User: Which surface does this 63-residue minibinder cover? Its target is a Lentisphaerota protein containing a prokaryotic-type class I peptide chain release factor domain.

Target: MNQRNKWLSSTDEELFRSCRMQAFKASGHGGQKVNKTSSAVRIVHEPSGIEATSSETRSQHENRHHALKKLRMKIALEIRSEEKSAIDNFQISMSNPAYPLFVALLLDELHRFGFRLAESAKSLGLSTGQLVRHLERDPELWQKVNSERKTNGLKQLLKN

Starting binder: MANESIEDMDPELLEKLKQVRNYDELLEVFMEWRKQGNKGMGFEEFKKQSRGYLPEVFKKRLQ

Modelled complex:
Amino acid sequence: MNQRNKWLSSTDEELFRSCRMQAFKASGHGGQKVNKTSSAVRIVHEPSGIEATSSETRSQHENRHHALKKLRMKIALEIRSEEKSAIDNFQISMSNPAYPLFVALLLDELHRFGFRLAESAKSLGLSTGQLVRHLERDPELWQKVNSERKTNGLKQLLKN
Amino acid sequence: MANESIEDMDPELLEKLKQVRNYDELLEVFMEWRKQGNKGMGFEEFKKQSRGYLPEVFKKRLQ
């Protein structure tokens, strides 16, 4: 299993062992202090240098959890692998802890075929429509795919 | 003050970079680069700066 997939399949505790965390007070719009406790967090994943922040709650513990989710998605969006790994669950929900690994594997296959949909879908065992539905439901993934298609000289995908 | 530049990379790590065959191996070299104290460069910038050292077959896949 490649290094990226090891990170994306690890538990929060395992992944966090390679991270540094800083707590801070979040600033809100129109005010100097939104939260009087230092519950906002910034997490840096030391091996990759990728960062994520969360100030979504007043709980530092919950914000760490949210920041780790964001970190996994950034890893999945930013780091490609050429190792072919099977996707064995195309019914995965976006709330599933394994969703970032699913995103990473989808993007690897798209990247392998220059982000051309028909070839990528065929390699995944999907119709083009099934592949598009996986992309459409996730705004970050949709934007990433369109950005990469533009770099490859392809037309932007349009939502129905 | 020293700038982070692949031109100043440790010679042994540079030889690994010249033998990189895929993105997974490129990531391994980048992680080692960071362990040596080079923490100001992100992976996208590392890919750009390393391009001239990569094997030609792999360079064509690296966008």
């Amino acid at each position: 299993m490649n290094q990226r997939n090891k990170w994306l399949s690890s538990t929060d505790e395992e992944l966090f062992r390679s991270c540094r965390m800083q707590a801070f007070k979040a600033s809100g719009h129109g005010g100097q202090k939104v939260n009087k406790t230092s519950s906002a967090v910034r997490i840096v994943h030391e091996p990759s240098g990728i960062e994520a922040t969360s100030s979504e709650t007043r709980s530092q513990h919950e914000n760490r959890h949210h920041a780790l989710k964001k970190l996994r998605m950034k890893i999945a969006l930013e780091i490609r692998s050429e190792e072919k790994s099977a996707i064995d669950n195309f019914q995965i929900s976006m709330s599933n802890p394994a969703y970032p690994l699913f995103v990473a594997l989808l993007l690897d296959e798209l990247h392998r075929f220059g982000f051309r949909l028909a070839e990528s879908a065929k390699s995944l065992g999907l119709s083009t429509g099934q592949l598009v539905r996986h992309l459409e439901r996730d705004p970050e993934l949709w934007q990433k795919v369109n950005s990469e298609r533009k770099t490859n000289g392809l037309k932007q995908l349009l939502k129905n | 003050m020293a700038n982070e530049s692949i031109e100043d990379m440790d010679p042994e790590l540079l030889e690994k970079l010249k033998q990189v065959r895929n993105y997974d191996e490129l990531l391994e070299v980048f992680m080692e680069w960071r362990k040596q104290g080079n923490k100001g460069m992100g992976f996208e910038e590392f890919k750009k700066q390393s391009r001239g050292y990569l094997p030609e077959v792999f360079k064509k896949r690296l966008q």

Model: It covers the target's loops around Glu46 to Ser48 and Ile79 to Glu83, plus helical residues including Trp7 and His111. Hydrophobic side chains lie here among several glutamates. All structures and binding effects are computed estimates, untested by experiment. Substitutions are always in the binder, and the residues they touch are the target's.

User: The first step is p.Asn22Glu with p.Lys39Val. Asn22 grazes target Glu82, and Lys39 salt-bridges Glu46. Would this hurt the binder's grip?

Model: Yes, predicted binding weakens greatly. Glu22 puts negative charge beside Glu82 and Val39 loses the bridge; either could be costly.

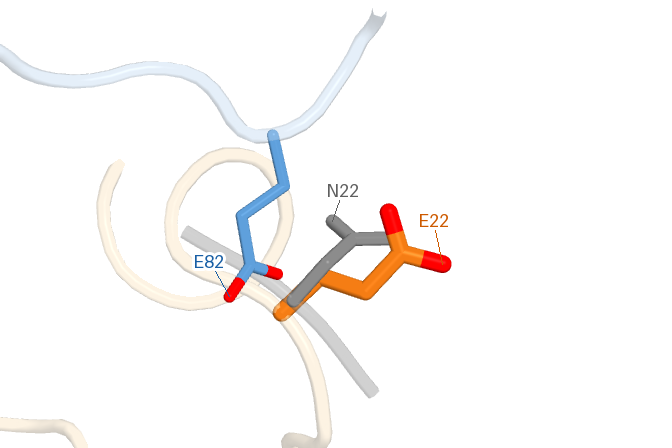
p.Asn22Glu beside Glu82, with the old side chain gray, the new one orange and target residues blue. In every panel, a dashed line is a polar contact in that particular model; the text follows the consensus of the predictions, so the two can differ.

User: Quick check on p.Asn22Thr with p.Phe43Tyr, where the old residues brush target Glu82 and Ile79 respectively: gain, loss or wash?

Model: A predicted gain, making this the baseline. Thr22 rests against Glu82 and Tyr43 against Ile79, so closer packing at either site may explain it.

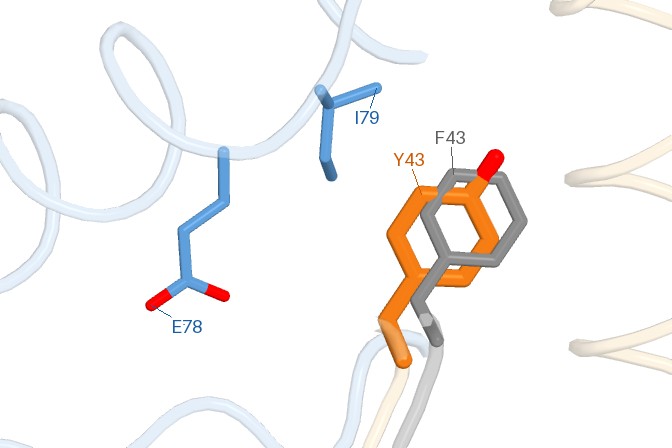
p.Phe43Tyr with target Glu78 and Ile79.

User: Asp24 hydrogen-bonds to target Ser81 near Glu82 and Glu83, and Arg61 salt-bridges Glu82. Would one anticipate weaker binding with p.Asp24Ser and p.Arg61Leu?

Model: Yes, weaker binding is expected. Ser24 hydrogen-bonds to Glu82 and Leu61's backbone to His111, apparently not making up for the lost interactions.

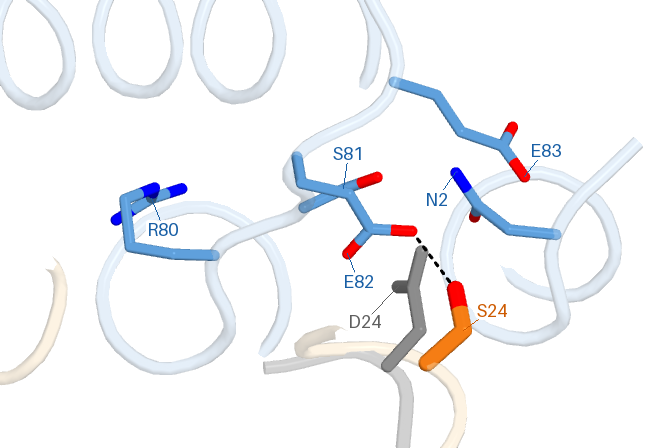
p.Asp24Ser with target Ser81, Glu82 and Glu83.

User: Leu27 sits against target Trp7 and Ile79, while Arg34 binds Glu46's side chain and backbone. Do p.Leu27Phe and p.Arg34Asn favour complex formation?

Model: It is predicted to be strongly disfavoured, with no reliable placement of the binder. Short, neutral asparagine cannot replace arginine's salt bridge, though both substitutions may matter.

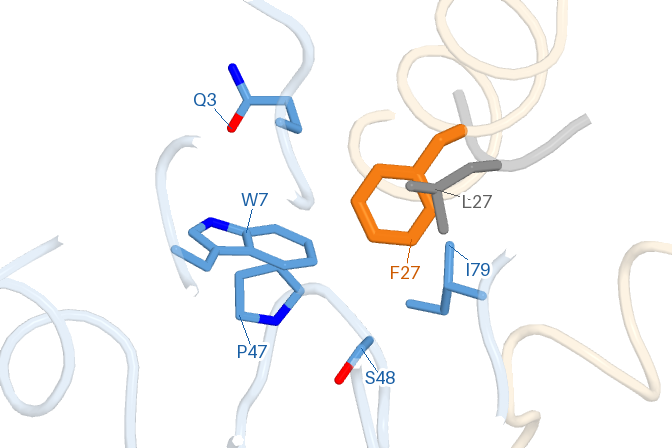
p.Leu27Phe with target Trp7, Ser48 and Ile79.

User: Tyr43 contacts target Ile79, and Glu44 skims Glu78. Are p.Tyr43Trp and p.Glu44Asp predicted to strengthen binding?

Model: No, it appears comparable, so the baseline stays. Trp43 hydrogen-bonds to Glu78's backbone, perhaps offsetting lost Ile79 packing. Asp44 has no lasting contact.

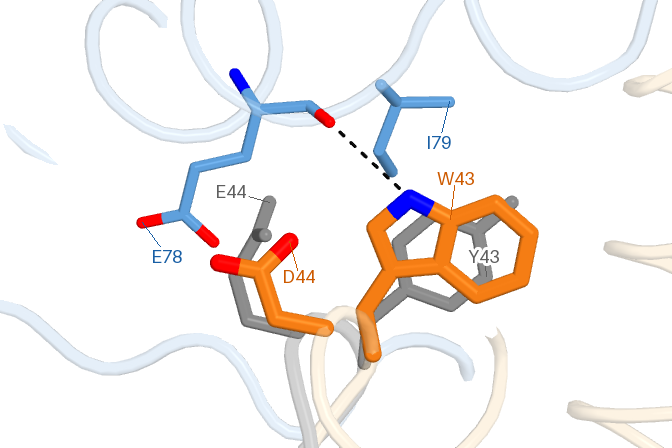
p.Tyr43Trp and p.Glu44Asp with target Glu78 and Ile79.

User: Suppose p.Leu27Phe, beside target Trp7 and Ile79, comes with p.Arg21Lys, where arginine has no stable contact. An upgrade?

Model: No, a predicted downgrade. Phe27 adds Ser48 to its contacts and Lys21 grazes Glu82, but the ring may fit less well. The complex survives here, hinting that losing Arg34 contributes to the earlier collapse.

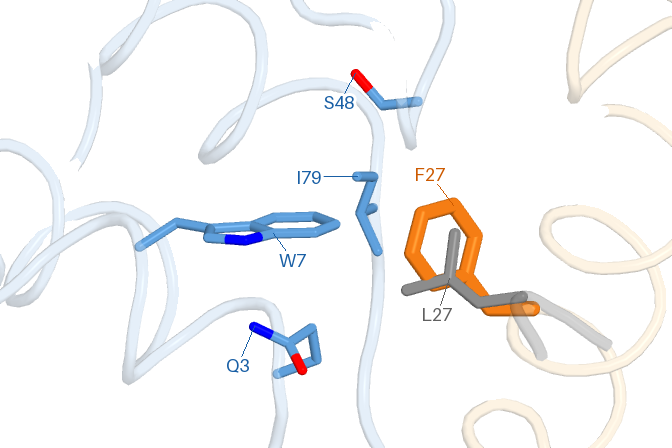
p.Leu27Phe with target Gln3, Trp7, Ser48 and Ile79.

User: Would p.Leu27Gln, at that same patch, hurt the grip alongside p.Phe58Ile, where phenylalanine brushes target Glu82?

Model: Yes, severely in the prediction, and the binder's position becomes uncertain. Polar glutamine probably suits the hydrophobic patch poorly, and losing Phe58 might disturb the binder's fold.

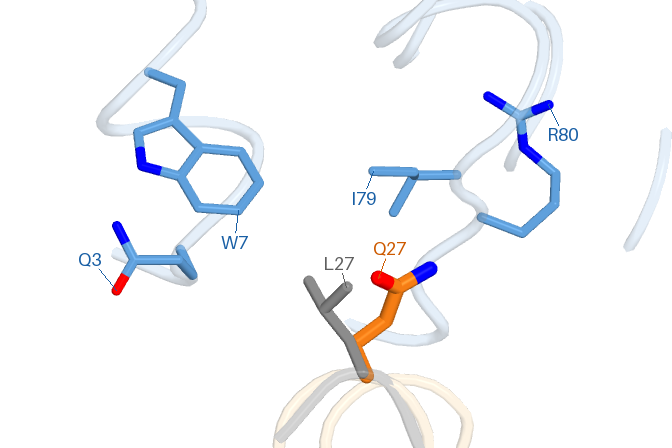
p.Leu27Gln, overlaid on the earlier pose, with target Trp7 and Ile79.

User: Asp24 bonds to target Ser81, and Phe30 leans on Ser48. Are p.Asp24Asn and p.Phe30Trp a gain, loss or wash?

Model: A large predicted loss, without a dependable arrangement. Tryptophan may crowd the loop, or asparagine may bond differently.

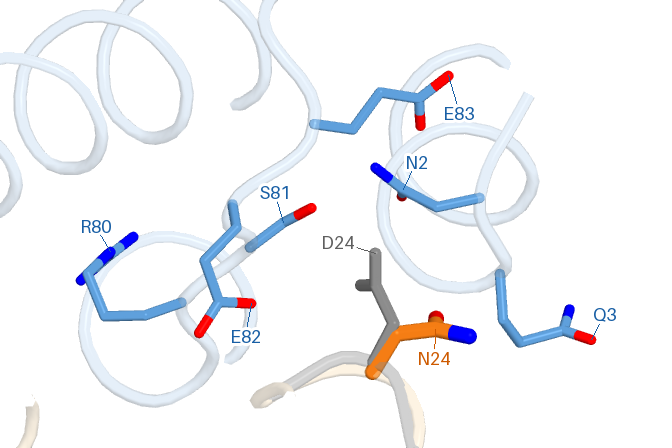
p.Asp24Asn, overlaid on the earlier pose, with target Ser81, Glu82 and Glu83.

User: Would one anticipate weaker binding from p.Phe30Leu, beside target Ser48, with p.Gln63Glu, where glutamine skims Glu148, Thr151 and Asn152?

Model: Yes, much weaker binding is expected, and no placement is trustworthy. Repulsion from Glu148 is plausible, but Leu30 could also be responsible.

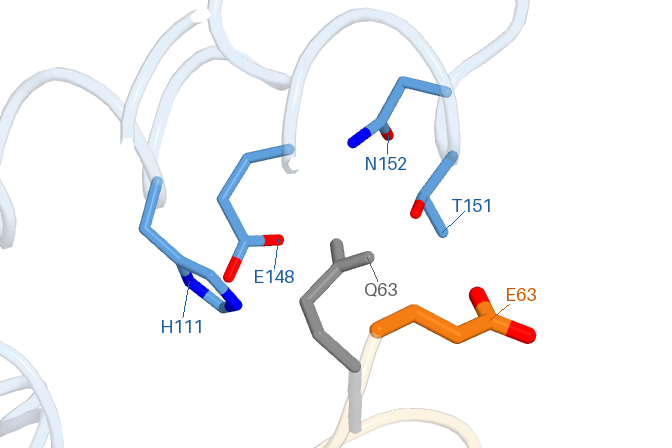
p.Gln63Glu, overlaid on the earlier pose, with target His111, Glu148, Thr151 and Asn152.

User: Thr22 touches target Glu82. Tyr23 lies against Arg80, Glu82 and His111, hydrogen-bonding to the latter two. Do p.Thr22Asp and p.Tyr23Trp favour the complex?

Model: It is strongly disfavoured in the model. Trp23 keeps the packing and adds Ser81, but loses the hydrogen bonds. Asp22 places an acid against Glu82, probably also unhelpful.

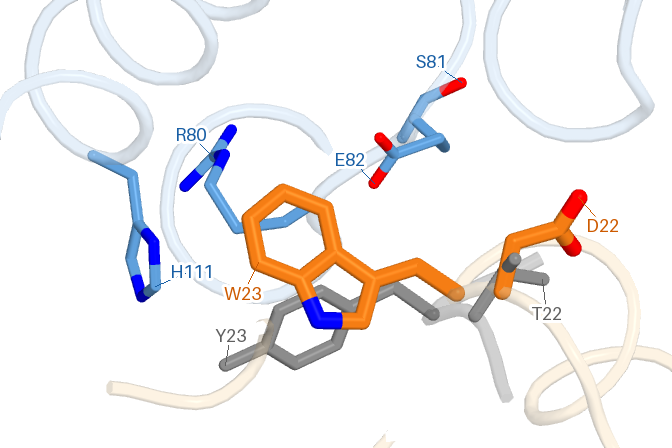
p.Tyr23Trp and p.Thr22Asp with target Arg80, Ser81, Glu82 and His111.

User: Val20 has no steady contact, and Glu44 grazes target Glu78. Are p.Val20Ala and p.Glu44Gln predicted to strengthen binding?

Model: Yes, it appears stronger, and this becomes the baseline. Contacts at both positions are unchanged and do not explain it, though removing negative charge near Glu78 could help.

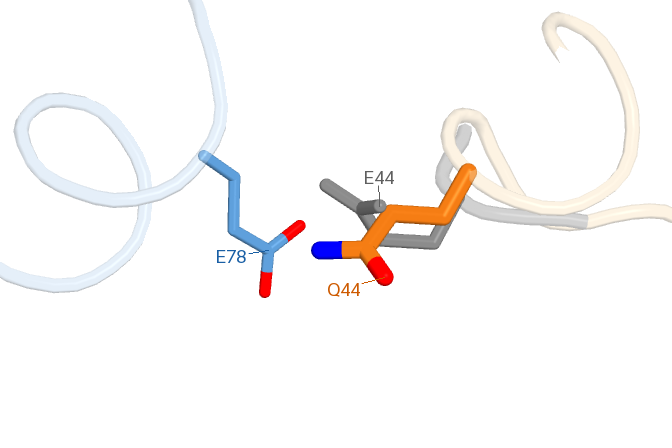
p.Glu44Gln with target Glu78.

User: Asp24 now touches target Asn2 as well as Ser81, and Tyr43 contacts Ile79. Would p.Asp24Val with p.Tyr43Met be an upgrade?

Model: No, a steep predicted downgrade, leaving the binding mode unresolved. Valine's side chain cannot hydrogen-bond and methionine lacks a ring; either might matter.

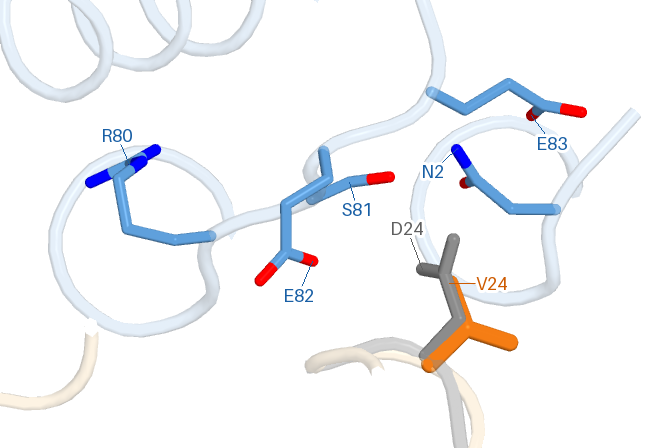
p.Asp24Val, overlaid on the earlier pose, with target Asn2, Ser81 and Glu83.

User: Would p.Asp24Glu, by target Ser81, and p.Leu27Ile, by Trp7 and Ile79, hurt the grip?

Model: Yes, predicted binding falls sharply, with no convincing docked position. Both substitutions preserve chemistry, suggesting that length or branching matters at one site or both.

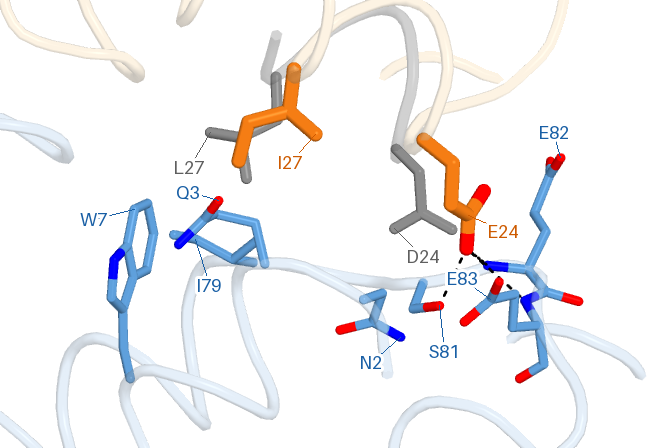
p.Asp24Glu and p.Leu27Ile with target Trp7, Ile79 and Ser81.

User: Phe30 rests on target Ser48, and Gly42 has no lasting contact. Are p.Phe30Val and p.Gly42Lys a gain, loss or wash?

Model: A predicted gain, carried forward as the baseline. Lys42 lies against Gly49 and salt-bridges Glu51, while Val30 only brushes Pro47. Tyr43 gains a backbone hydrogen bond with Ser48 and packing against Ile50 and Glu78, although Tyr23 loses its His111 bond. The added charge pair and closer seating may both contribute.

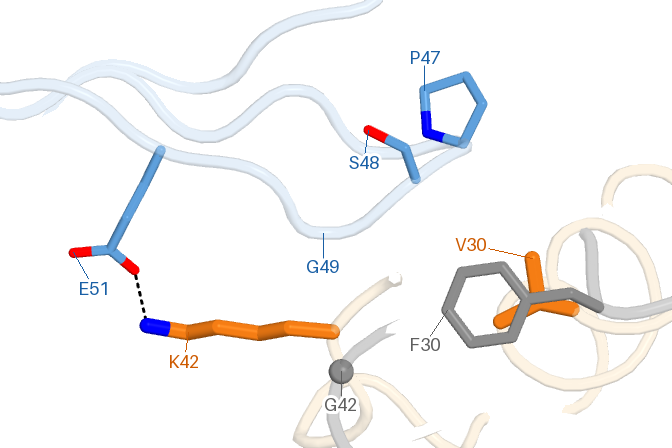
p.Gly42Lys and p.Phe30Val with target Pro47, Ser48, Gly49 and Glu51.

User: Asp24 bonds to target Ser81, and Gln44 now rests against Glu78. Would one anticipate weaker binding with p.Asp24Gln and p.Gln44His?

Model: Yes, far weaker binding is expected. The binder shifts, Gln24 only skims Asn2, Arg80 and Glu82, and His44 loses steady contact. The missing Ser81 bond may let it slip.

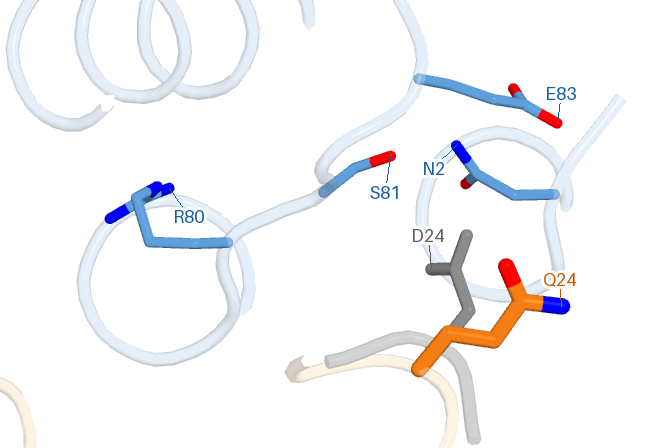
p.Asp24Gln with target Asn2, Arg80, Ser81 and Glu83.

User: Thr22 touches target Glu82, and Tyr43 meets Ser48, Ile50, Glu78 and Ile79. Is the complex favoured by p.Thr22Asn and p.Tyr43Phe?

Model: It is predicted to be disfavoured. Phe43 keeps its packing but loses the Ser48 backbone bond, and Asn22 merely grazes Glu82. Binder Tyr23 and Asp24 also lose hydrogen bonds, suggesting looser seating despite new bonds elsewhere.

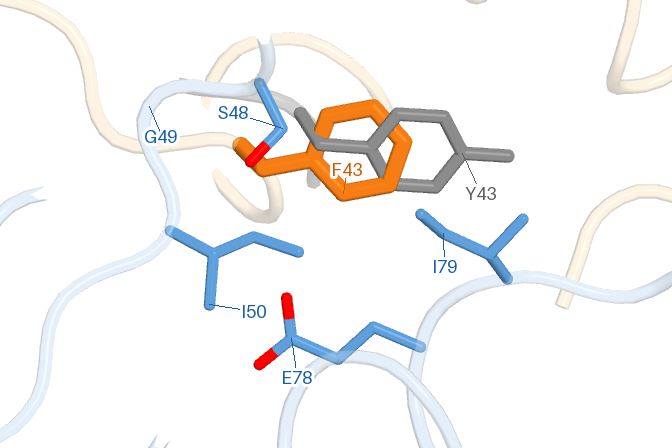
p.Tyr43Phe with target Ser48, Ile50, Glu78 and Ile79.

User: Met31 covers target Gln3, Trp7 and Pro47, and Gln44 touches Glu78. Are p.Met31Val and p.Gln44Lys predicted to strengthen binding?

Model: No, it appears comparable, and the baseline stands. Val31 retains Trp7 and Pro47, and Lys44 touches Glu78 without a salt bridge, so the main packing seems preserved.

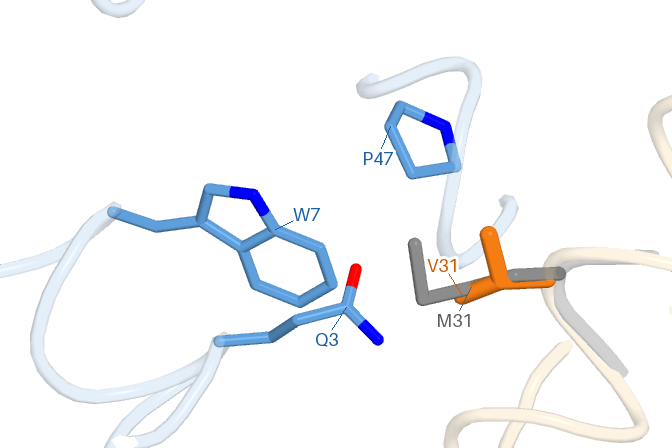
p.Met31Val with target Gln3, Trp7 and Pro47.

User: Which design comes out best, and what does this target want?

Model: The best carries p.Val20Ala, p.Asn22Thr, p.Phe30Val, p.Gly42Lys, p.Phe43Tyr and p.Glu44Gln. It has a confidently modelled interface and far better predicted binding than the start.

Final binder: MANESIEDMDPELLEKLKQARTYDELLEVVMEWRKQGNKGMKYQEFKKQSRGYLPEVFKKRLQ

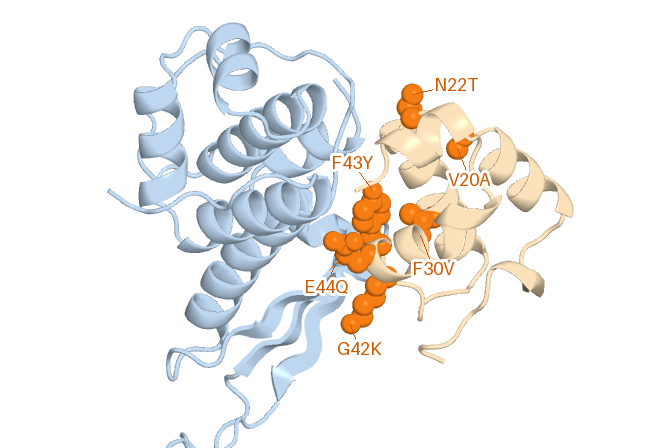
The final complex, with the target pale blue, the binder pale orange and side chains differing from the start as orange spheres.

Substitutions come in pairs, so individual roles remain inferences. The predictions favour positive binder residues facing the target's glutamates: Arg34 and Lys39 at Glu46, Lys42 at Glu51, and Arg61 at Glu82. They favour hydrophobic Leu27 against Trp7 and Ile79, methionine or valine at 31, Tyr23 by Glu82 and His111, and Tyr43 by Ile50 and Ile79. Small, neutral Thr22 fits beside Glu82, and Val30 works alongside Lys42.

They argue against adding acids at binder positions 22 and 63, removing salt bridges, or replacing Leu27. Asp24 is the acid to keep: despite nearby negative charge, it hydrogen-bonds to target Ser81, and every variant replacing it is predicted to bind less well.